Interviewer: What is the starting design, and how does it sit on its target, an AlpA family transcriptional regulator from Rhodobacterales?

The target sequence: MSAARPSLAAGERTAAAMLDLPVTAFRRLVSMGALPQACRIGEFERWRIDDLRAILDGTAALPNEDFEI

The starting antibody Fv: VH: EVQLVQSGAEVKKPGASVKVSCKASGYTFFIYIVHWVRQAPGQGLEWIGGINPFFGTAKYRQKFQGRVTMTADTSTSTVYMELSSLRSEDTAVYYCARTHYYIEDDTLVFMTDVWGQGTLVTVSS VL: DVQVTQSPSSLSASVGDRVTITCRSSQSLDDPDVFSDLSWYLHKPGKAPQLLIYEVSNRFSGVPDRFSGSGSGTDFTLTISSLQPEDFATYYCMQQVGQTLTFGQGTKVEIK

A model of the two together, with the target as the first chain:
């Protein structure tokens, strides 16, 4: 890894890891519509990095009221 | 207090459209799915669709596809459901409902726990 | 399409009776990659539906312990161990699979 490459999109494992989620939890959140569906690029499924960043930015800006149970 | 407050009753003619609002308060509006459910007279509960307010993405029951549009306005914490080409069988009480979810020990916990008070839509000639 | 069938569609009972309502789904809740859930609601005329049981067997906050849920796969049960006057209502099961919600047709519990 000699140089960083800016990415526009991530695969499922990378997208889950970027949100610090197990892949199974990531899949379930996508399946229920809480996370966006992938874009299709041929047979590959990719998540927009800007969408993942927006989730984190939105969550960080608001009180975390529902994590105590 | 977590609340969903819906717009008032509507009377419509066949062929018209109706737009019902659902205003949320007491929680972080845009991170939870909002569903719309109706009950026609003498019938059970029927799911219409749901919206993710953060991304503005919606999923509709197939029978409503093409007639229903769900939108969200995060600045007012309000979800809207618009149903077009109304028929007499669309007469019902329409409810919005919030799905509350969280992850505990890598387990997703889920509940649709808060409902609006309902909006009567009457479609009559 | 997921189909959810409740039984019975109505029943008459007395205060203190044990009531059992069943819910059968055409689709199992066993896919670990697709969110799925079976929940139970109480609905009285003129009021919004009220959550009783989520995730098959978990009692929602404030729900009396006379309400219990059980089941797995495609078969689920709501039990009211000792019916109280405030329990006369219509009960619905609801299955969620992914983004789609499916209600049973309802069970009306009436006073005998």
């Amino acid at each position: 890894m000699s140089a960083a490459r800016p990415s526009l999109a991530a695969g499922e494992r990378t997208a889950a890891a970027m949100l610090d989620l197990p892949v199974t939890a990531f899949r379930r959140l996508v399946s229920m519509g809480a996370l966006p569906q992938a874009c299709r690029i041929g047979e590959f499924e990719r998540w927009r990095i800007d969408d993942l960043r927006a989730i984190l930015d939105g969550t960080a800006a608001l009180p975390n009221e529902d994590f105590e149970i | 207090e977590v609340q969903l407050v819906q717009s008032g009753a509507e009377v419509k003619k066949p062929g018209a459209s109706v737009k019902v609002s659902c205003k949320a308060s007491g929680y972080t509006f845009f991170i939870y799915i909002v569903h719309w459910v109706r009950q026609a007279p003498g019938q059970g509960l029927e799911w219409i669709g749901g919206i993710n307010p953060f991304f503005g993405t919606a999923k509709y029951r197939q029978k409503f596809q093409g007639r229903v549009t769900m939108t969200a306005d995060t600045s007012t914490s309000t979800v809207y459901m618009e149903l077009s080409s109304l028929r007499s069988e669309d007469t019902a009480v329409y409810y919005c409902a919030r799905t509350h979810y969280y992850i505990e020990d890598d387990t997703l916990v889920f509940m649709t726990d808060v409902w609006g008070q309902g909006t009567l839509v009457t479609v009559s000639s | 399409d997921v189909q959810v069938t409740q039984s019975p569609s109505s029943l008459s009972a007395s205060v203190g009776d044990r009531v059992t309502i069943t819910c059968r789904s055409s689709q199992s809740l066993d896919d670990p990659d697709v969110f799925s859930d079976l929940s139970w609601y109480l609905h009285k005329p003129g009021k919004a539906p009220q959550l009783l049981i989520y995730e098959v067997s978990n009692r929602f906050s404030g729900v009396p312990d006379r309400f219990s849920g059980s089941g797995s796969g495609t078969d689920f049960t709501l039990t009211i161990s000792s019916l109280q006057p405030e329990d006369f209502a219509t009960y619905y099961c609801m299955q969620q699979v992914g983004q789609t919600l499916t209600f049973g047709q309802g069970t009306k519990v009436e006073i005998k």

Designer: It lies across a helical surface and the adjoining loops. Both the heavy chain (HC) and the light chain (LC) meet the target stretch from Ser31 to Ala34. On one side, HC Phe54 and Phe55 cover target Ile55; on the other, LC Asp33 forms a salt bridge with target Arg27. Numbering is sequential along each chain. All structures and binding effects here are computed, not measured.

Interviewer: The first candidate has HC F54E and F55Y. What do those rings touch?

Designer: Both rest on target Ile55, with the first also reaching Ala54 and the second Pro36 and Asp51. Predicted affinity is lower than at the start. No reliable pose emerges, but a charge and a hydroxyl may suit this largely nonpolar patch poorly.

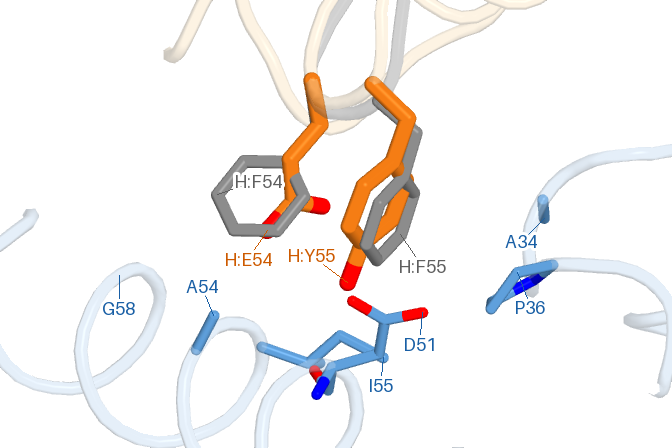
HC F54E and F55Y laid onto the earlier pose, with old side chains gray, new ones orange, and target residues including Pro36 and Ile55 blue. Here and below, any dashes link polar atoms that lie close in one sampled model; the text goes by what most predictions agree on, which may be fewer bonds.

Interviewer: What about HC N52T and T99L?

Designer: HC Asn52 hydrogen-bonds to the target backbone at Gly33 and Ala34, while HC Thr99 has no steady contact. The predicted effect is positive, making this the best design so far. HC Thr52 keeps only the Gly33 bond, and HC Leu99 reaches target Met32. That added nonpolar packing may outweigh the losses, which include the salt bridge to target Arg27.

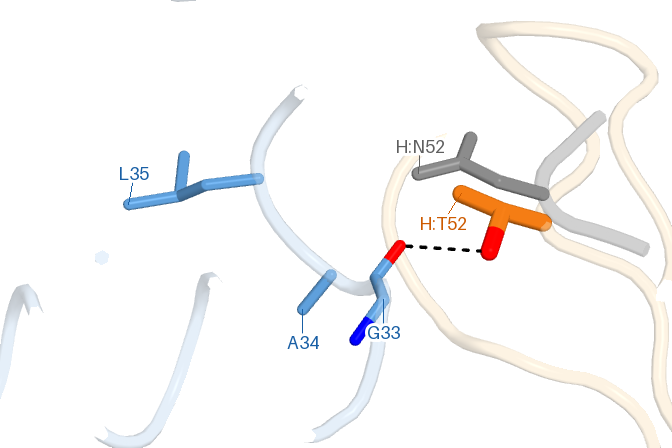
HC N52T beside target Gly33, Ala34 and Leu35.

Interviewer: And adding HC F30T, Y32S and Y101F?

Designer: HC Phe30 touches target Gly58 and Leu62, HC Tyr32 meets Phe67, and HC Tyr101 spans Leu29, Met32, Ala34, Phe67 and Ile69. Predicted affinity is about the same, so the swaps are dropped. The threonine keeps target Leu62, the phenylalanine keeps Leu29 and Ala34, and the serine disengages. The lost contacts may contribute little.

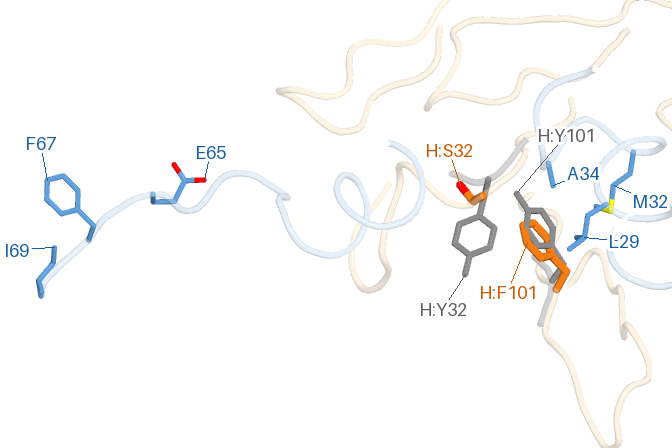
HC Y101F and Y32S near target Leu29, Met32 and Phe67.

Interviewer: How do HC F30W, F55R and L108R fare with LC G98S?

Designer: The old HC residues touch, in order, target Gly58 and Leu62, Pro36 and Ile55, and Arg28 and Leu29. LC Gly98 grazes target Ser31 and Met32. Predicted affinity is far lower. The pose is unresolved, though arginines could disrupt nonpolar packing, and one might repel target Arg28.

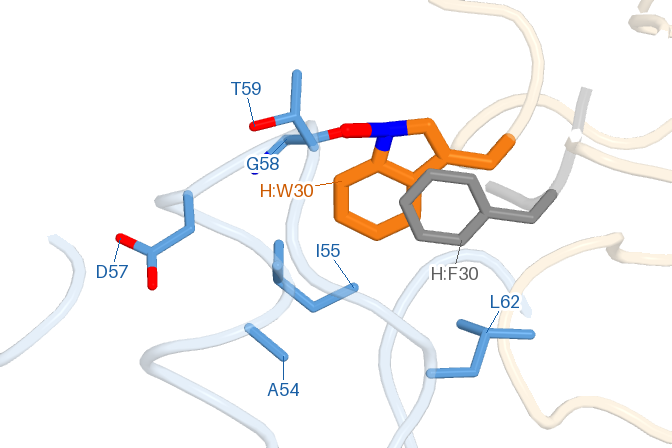
HC F30W near target Gly58, Thr59 and Leu62.

Interviewer: Take HC F30Y, T52N and D106N with LC G98K.

Designer: HC Phe30 lies against target Gly58 and Leu62, HC Thr52 bonds to Gly33, HC Asp106 touches Pro22, and LC Gly98 skims Ser31 and Met32. Predicted affinity is higher, and all these swaps carry forward. HC Asn52 regains the backbone bond to target Ala34, a plausible but unisolated cause. HC Tyr30 keeps only target Leu62, and the other two positions keep their partners.

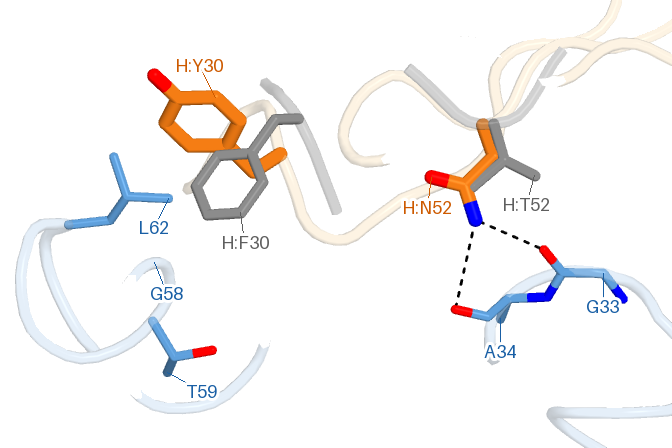
HC F30Y and T52N with target Gly33, Ala34 and Leu62.

Interviewer: What happens with HC Y30T, I31R and F54L?

Designer: HC Tyr30 touches target Leu62, HC Ile31 meets Phe67, and HC Phe54 covers Ala54 and Ile55. With a positive predicted effect, this becomes the best design so far. HC Arg31 hydrogen-bonds to the target backbone at Thr59 and Asp66 and forms a salt bridge with Glu65. HC Leu54 retains target Ile55, and HC Thr30 brushes Gly58. A long, positive side chain probably suits the target's acidic tail, though the other swaps may contribute.

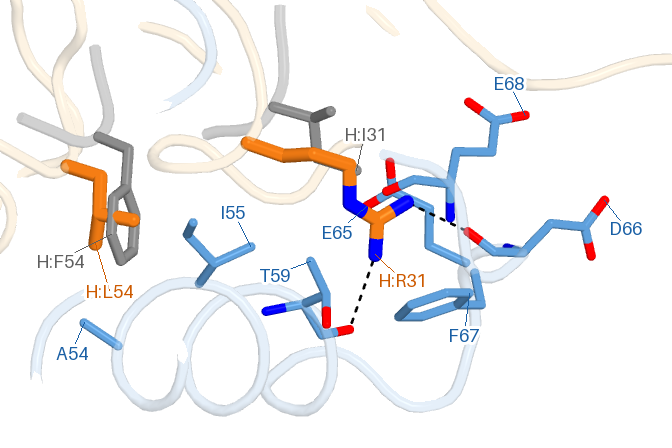
HC I31R and F54L with target Ile55, Thr59, Glu65 and Asp66.

Interviewer: And HC Y27R, Y101Q and L108E?

Designer: HC Tyr27 grazes target Leu62 and Glu65, HC Tyr101 covers Leu29, Met32 and Ala34, and HC Leu108 meets Arg28 and Leu29. The predicted effect is roughly neutral, so nothing is kept. The pose shifts and HC Gln101 and Glu108 lose contact. Salt bridges from HC Arg27 to target Glu65 and from LC Asp33 to target Arg27 may compensate.

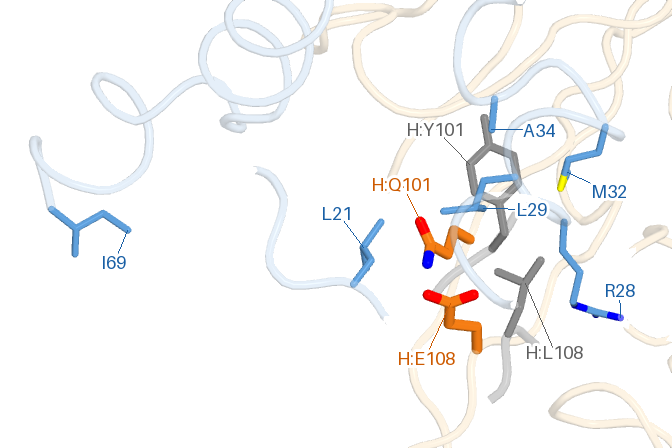
HC Y101Q and L108E near target Arg28, Leu29 and Met32.

Interviewer: What of HC R31N, Y101F and Y102F?

Designer: HC Arg31 engages target Thr59 and the tail, HC Tyr101 covers the Met32 patch, and HC Tyr102 touches Glu68. Here the predicted effect is negative. HC Asn31 merely rests on target Thr59, and the phenylalanines let go of Met32 and Glu68. Losing polar bonds to the tail may matter, as may losing the tyrosine hydroxyls.

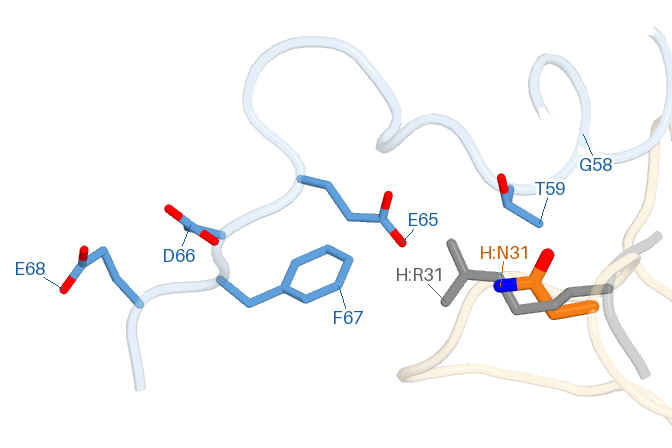
HC R31N near target Thr59, Glu65 and Asp66.

Interviewer: Suppose HC I33S comes with LC F35E.

Designer: HC Ile33 sits against target Gly33 and Ala34, and LC Phe35 against Arg28 and Ser31. Predicted affinity is much lower, with no dependable pose. Both swaps replace hydrophobic groups with polar ones near the center of the site, which probably undermines its packing.

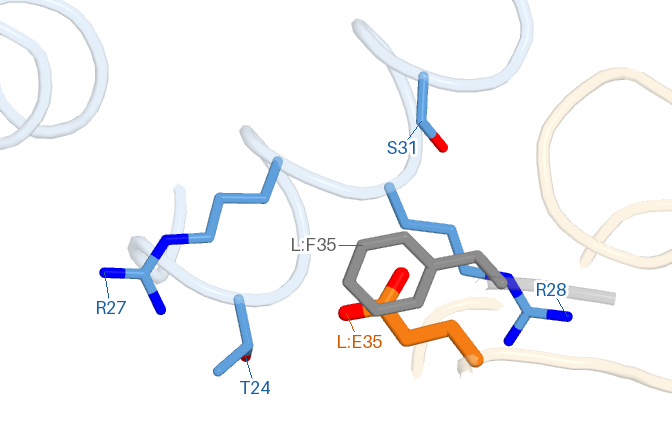
LC F35E beside target Arg27, Arg28 and Ser31.

Interviewer: How about HC Y27H, R31K and N106F with LC K98S?

Designer: HC Tyr27 skims the target's tail, HC Arg31 bonds to it, HC Asn106 touches Pro22, and LC Lys98 grazes Ser31 and Met32. Predicted affinity hardly moves, and the best design so far stands. In a shifted pose, HC Lys31 keeps only packing against target Thr59, and HC His27 remains marginal. HC Phe106 adds target Asp20, LC Ser98 hydrogen-bonds to Ser31, and the Arg27 salt bridge returns, so gains may balance losses.

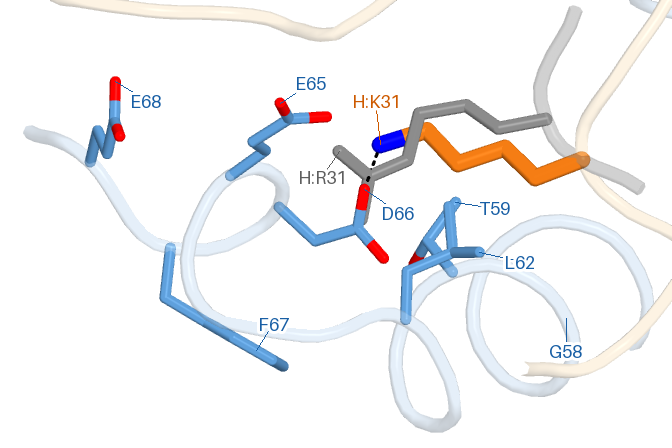
HC R31K near target Thr59, Glu65 and Phe67.

Interviewer: And HC I33R and F110W with LC Q99F?

Designer: These converge on one stretch of the target: HC Ile33 on Gly33 and Ala34, HC Phe110 on Met32, and LC Gln99 on Met32 and Gly33. The predicted effect is strongly negative. The candidate cannot be placed with confidence, but every replacement is larger, so crowding is a reasonable guess.

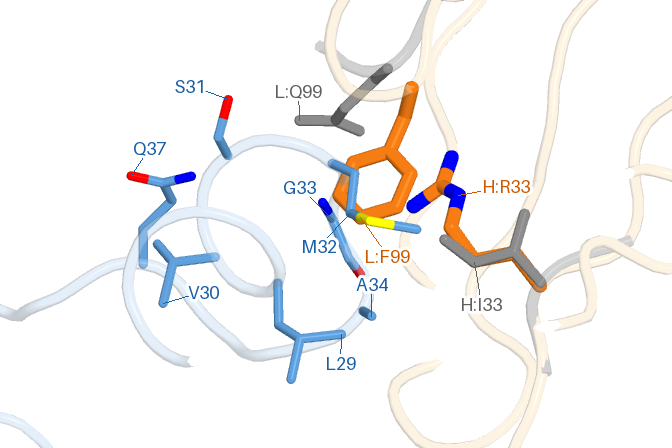
LC Q99F and HC I33R laid onto the earlier pose around target Met32 and Gly33.

Interviewer: What do HC N106D and F110A do with LC K98G?

Designer: HC Asn106 touches target Pro22, HC Phe110 presses on Met32, and LC Lys98 brushes Ser31 and Met32. Predicted affinity is higher, so this is now the best design so far. The new residues make only glancing contact, but HC Leu108 gains target Met32, LC Pro32 makes a backbone hydrogen bond to Arg28, and LC Asp33 settles against Arg27. Removing bulk may let these neighbors fit better.

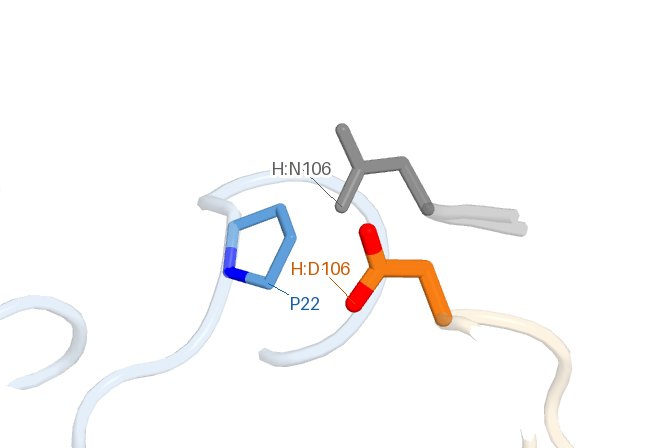
HC N106D beside target Pro22.

Interviewer: From there, what about HC R31T and L108V?

Designer: In this design HC Arg31 only leans on target Thr59, while HC Leu108 covers Arg28, Leu29 and Met32. Predicted affinity is essentially unchanged, and neither swap is kept. HC Thr31 still meets target Thr59, and HC Val108 touches Ala25 and Leu29, apparently providing comparable packing.

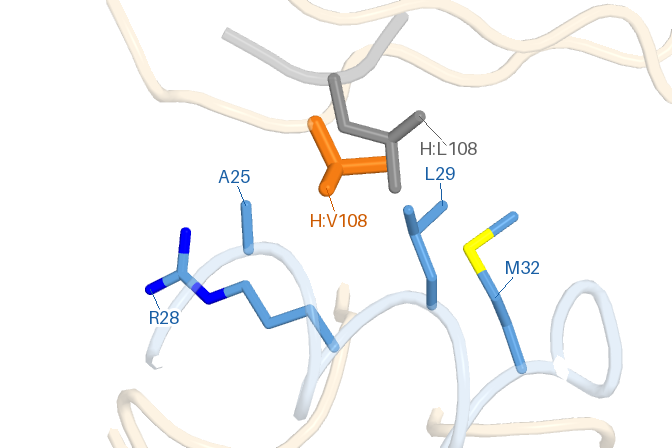
HC L108V among target Ala25, Arg28, Leu29 and Met32.

Interviewer: Consider HC R31L and Y102F with LC L101Y.

Designer: Of the old residues, only HC Arg31 has a steady contact, with target Thr59. The predicted effect is negative. HC Leu31 scarcely reaches that threonine, and the others still have no steady partner. So small a change in contacts does not really explain the result.

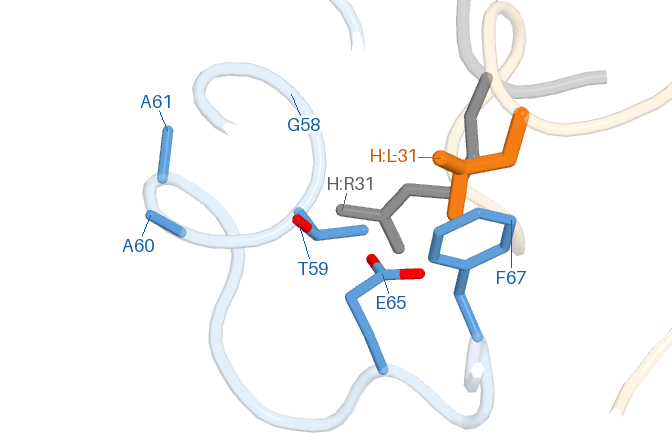
HC R31L near target Gly58, Thr59 and Ala60.

Interviewer: And HC R31Y, N52T and Y102H with LC Q99S?

Designer: HC Arg31 touches target Thr59, HC Asn52 bonds to Gly33 and Ala34, and HC Tyr102 has no steady partner. LC Gln99 covers target Met32 and Gly33 and bonds backbone to backbone with Ser31. Predicted affinity is lower. HC Tyr31 gains bonds to the target backbone at Thr59 and Ala61, but HC Thr52 loses Ala34 and LC Ser99 loses Gly33. The central losses may outweigh the peripheral gain.

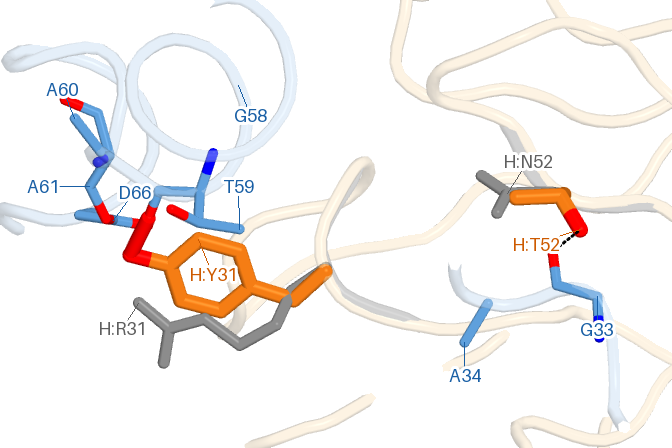
HC R31Y and N52T near target Gly33, Ala34 and Thr59, with the old binder laid onto the new pose.

Interviewer: What follows from HC Y101W with LC P32D and D33P?

Designer: HC Tyr101 covers target Met32 and Ala34, LC Pro32 bonds to Arg28, and LC Asp33 pairs with Arg27. The predicted effect is about neutral, so the candidate is set aside. Both LC positions disengage as the pose shifts, while HC Trp101 meets target Leu29 and Met32. Extra packing by HC Ile33, Phe55 and Leu108 may make up the difference.

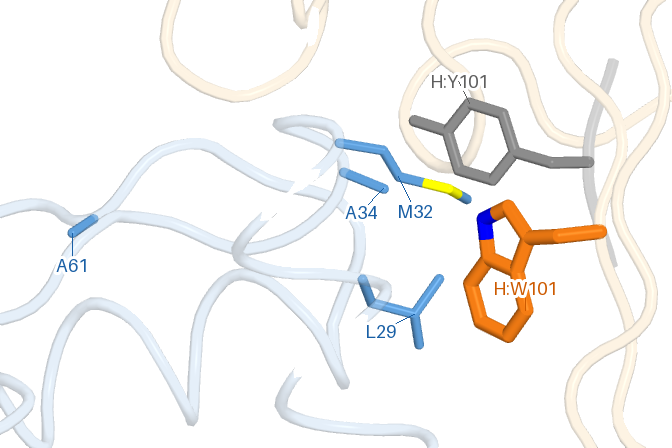
HC Y101W near target Leu29, Met32 and Ala34.

Interviewer: How about HC Y32M, F55R and Y101N with LC Y54F?

Designer: HC Phe55 rests on target Pro36, Asp51 and Ile55, and HC Tyr101 on Met32 and Ala34; the others lack steady contacts. Predicted affinity is far lower. The pose moves, and HC Arg55 forms a salt bridge with target Asp51 but loses Ile55, while HC Asn101 only skims Leu29 and Met32. The charge pair seemingly cannot replace the aromatic packing.

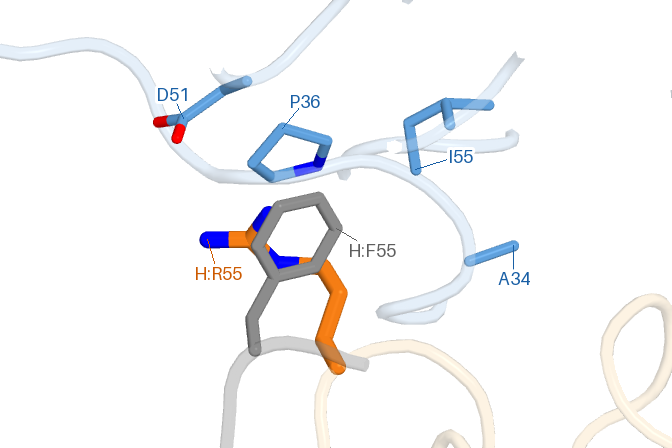
HC F55R beside target Pro36, Asp51 and Ile55.

Interviewer: And HC R31L with I33T?

Designer: HC Arg31 touches target Thr59, and HC Ile33 touches target Gly33. This pair has a negative predicted effect. In the altered pose, the leucine keeps its contact, but the threonine hardly reaches the glycine. Looser packing over that exposed backbone may be responsible, although neither swap is tested alone.

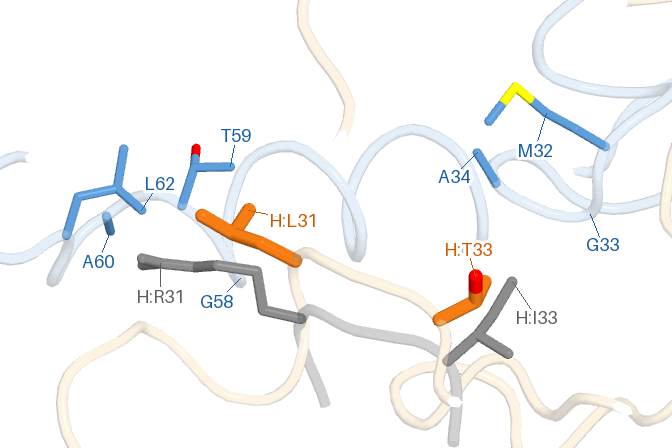
HC R31L and I33T near target Gly33 and Thr59.

Interviewer: Which candidate ranks best overall?

Designer: The one formed by HC N106D and F110A with LC K98G. Its predicted affinity is far higher than the start's, and its modelled interface is confident. After reversions, it differs from the start by HC F30T, I31R, F54L, T99L and F110A.

Its sequence: VH: EVQLVQSGAEVKKPGASVKVSCKASGYTFTRYIVHWVRQAPGQGLEWIGGINPLFGTAKYRQKFQGRVTMTADTSTSTVYMELSSLRSEDTAVYYCARLHYYIEDDTLVAMTDVWGQGTLVTVSS VL: DVQVTQSPSSLSASVGDRVTITCRSSQSLDDPDVFSDLSWYLHKPGKAPQLLIYEVSNRFSGVPDRFSGSGSGTDFTLTISSLQPEDFATYYCMQQVGQTLTFGQGTKVEIK

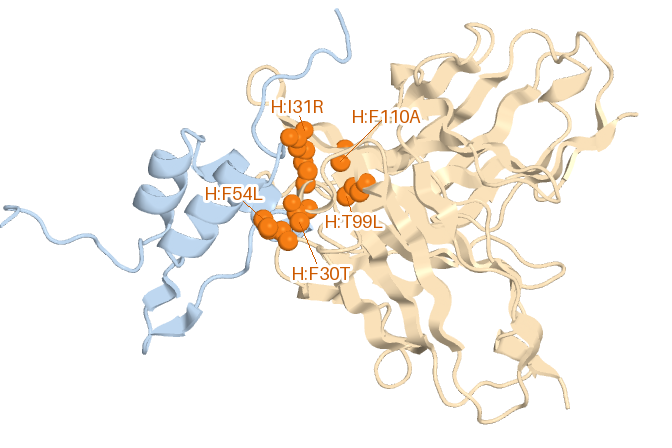
The whole final complex, with the target pale blue, the binder pale orange, and side chains that differ from the start as orange spheres.

Interviewer: So what does this target want from a binder?

Designer: The predictions favor a close fit around target Ser31 to Ala34. That means an amide at HC 52 for backbone hydrogen bonds, HC Ile33 over target Gly33, and HC Leu99, Tyr101 and Leu108 with LC Phe35 and Gln99 around target Met32. A small residue at HC 110 appears to leave them room.

On the flanks, they favor hydrophobic HC 54 and 55 over target Ile55. Arginine suits HC 31, although lysine and threonine appear in comparable candidates. An acidic LC 33 complements target Arg27, but that pairing seems replaceable.

They disfavor added bulk at the center, small polar residues at HC 33, and charges at HC 54, HC 55 or LC 35. Because the swaps come in groups, each preference for a single position remains an inference.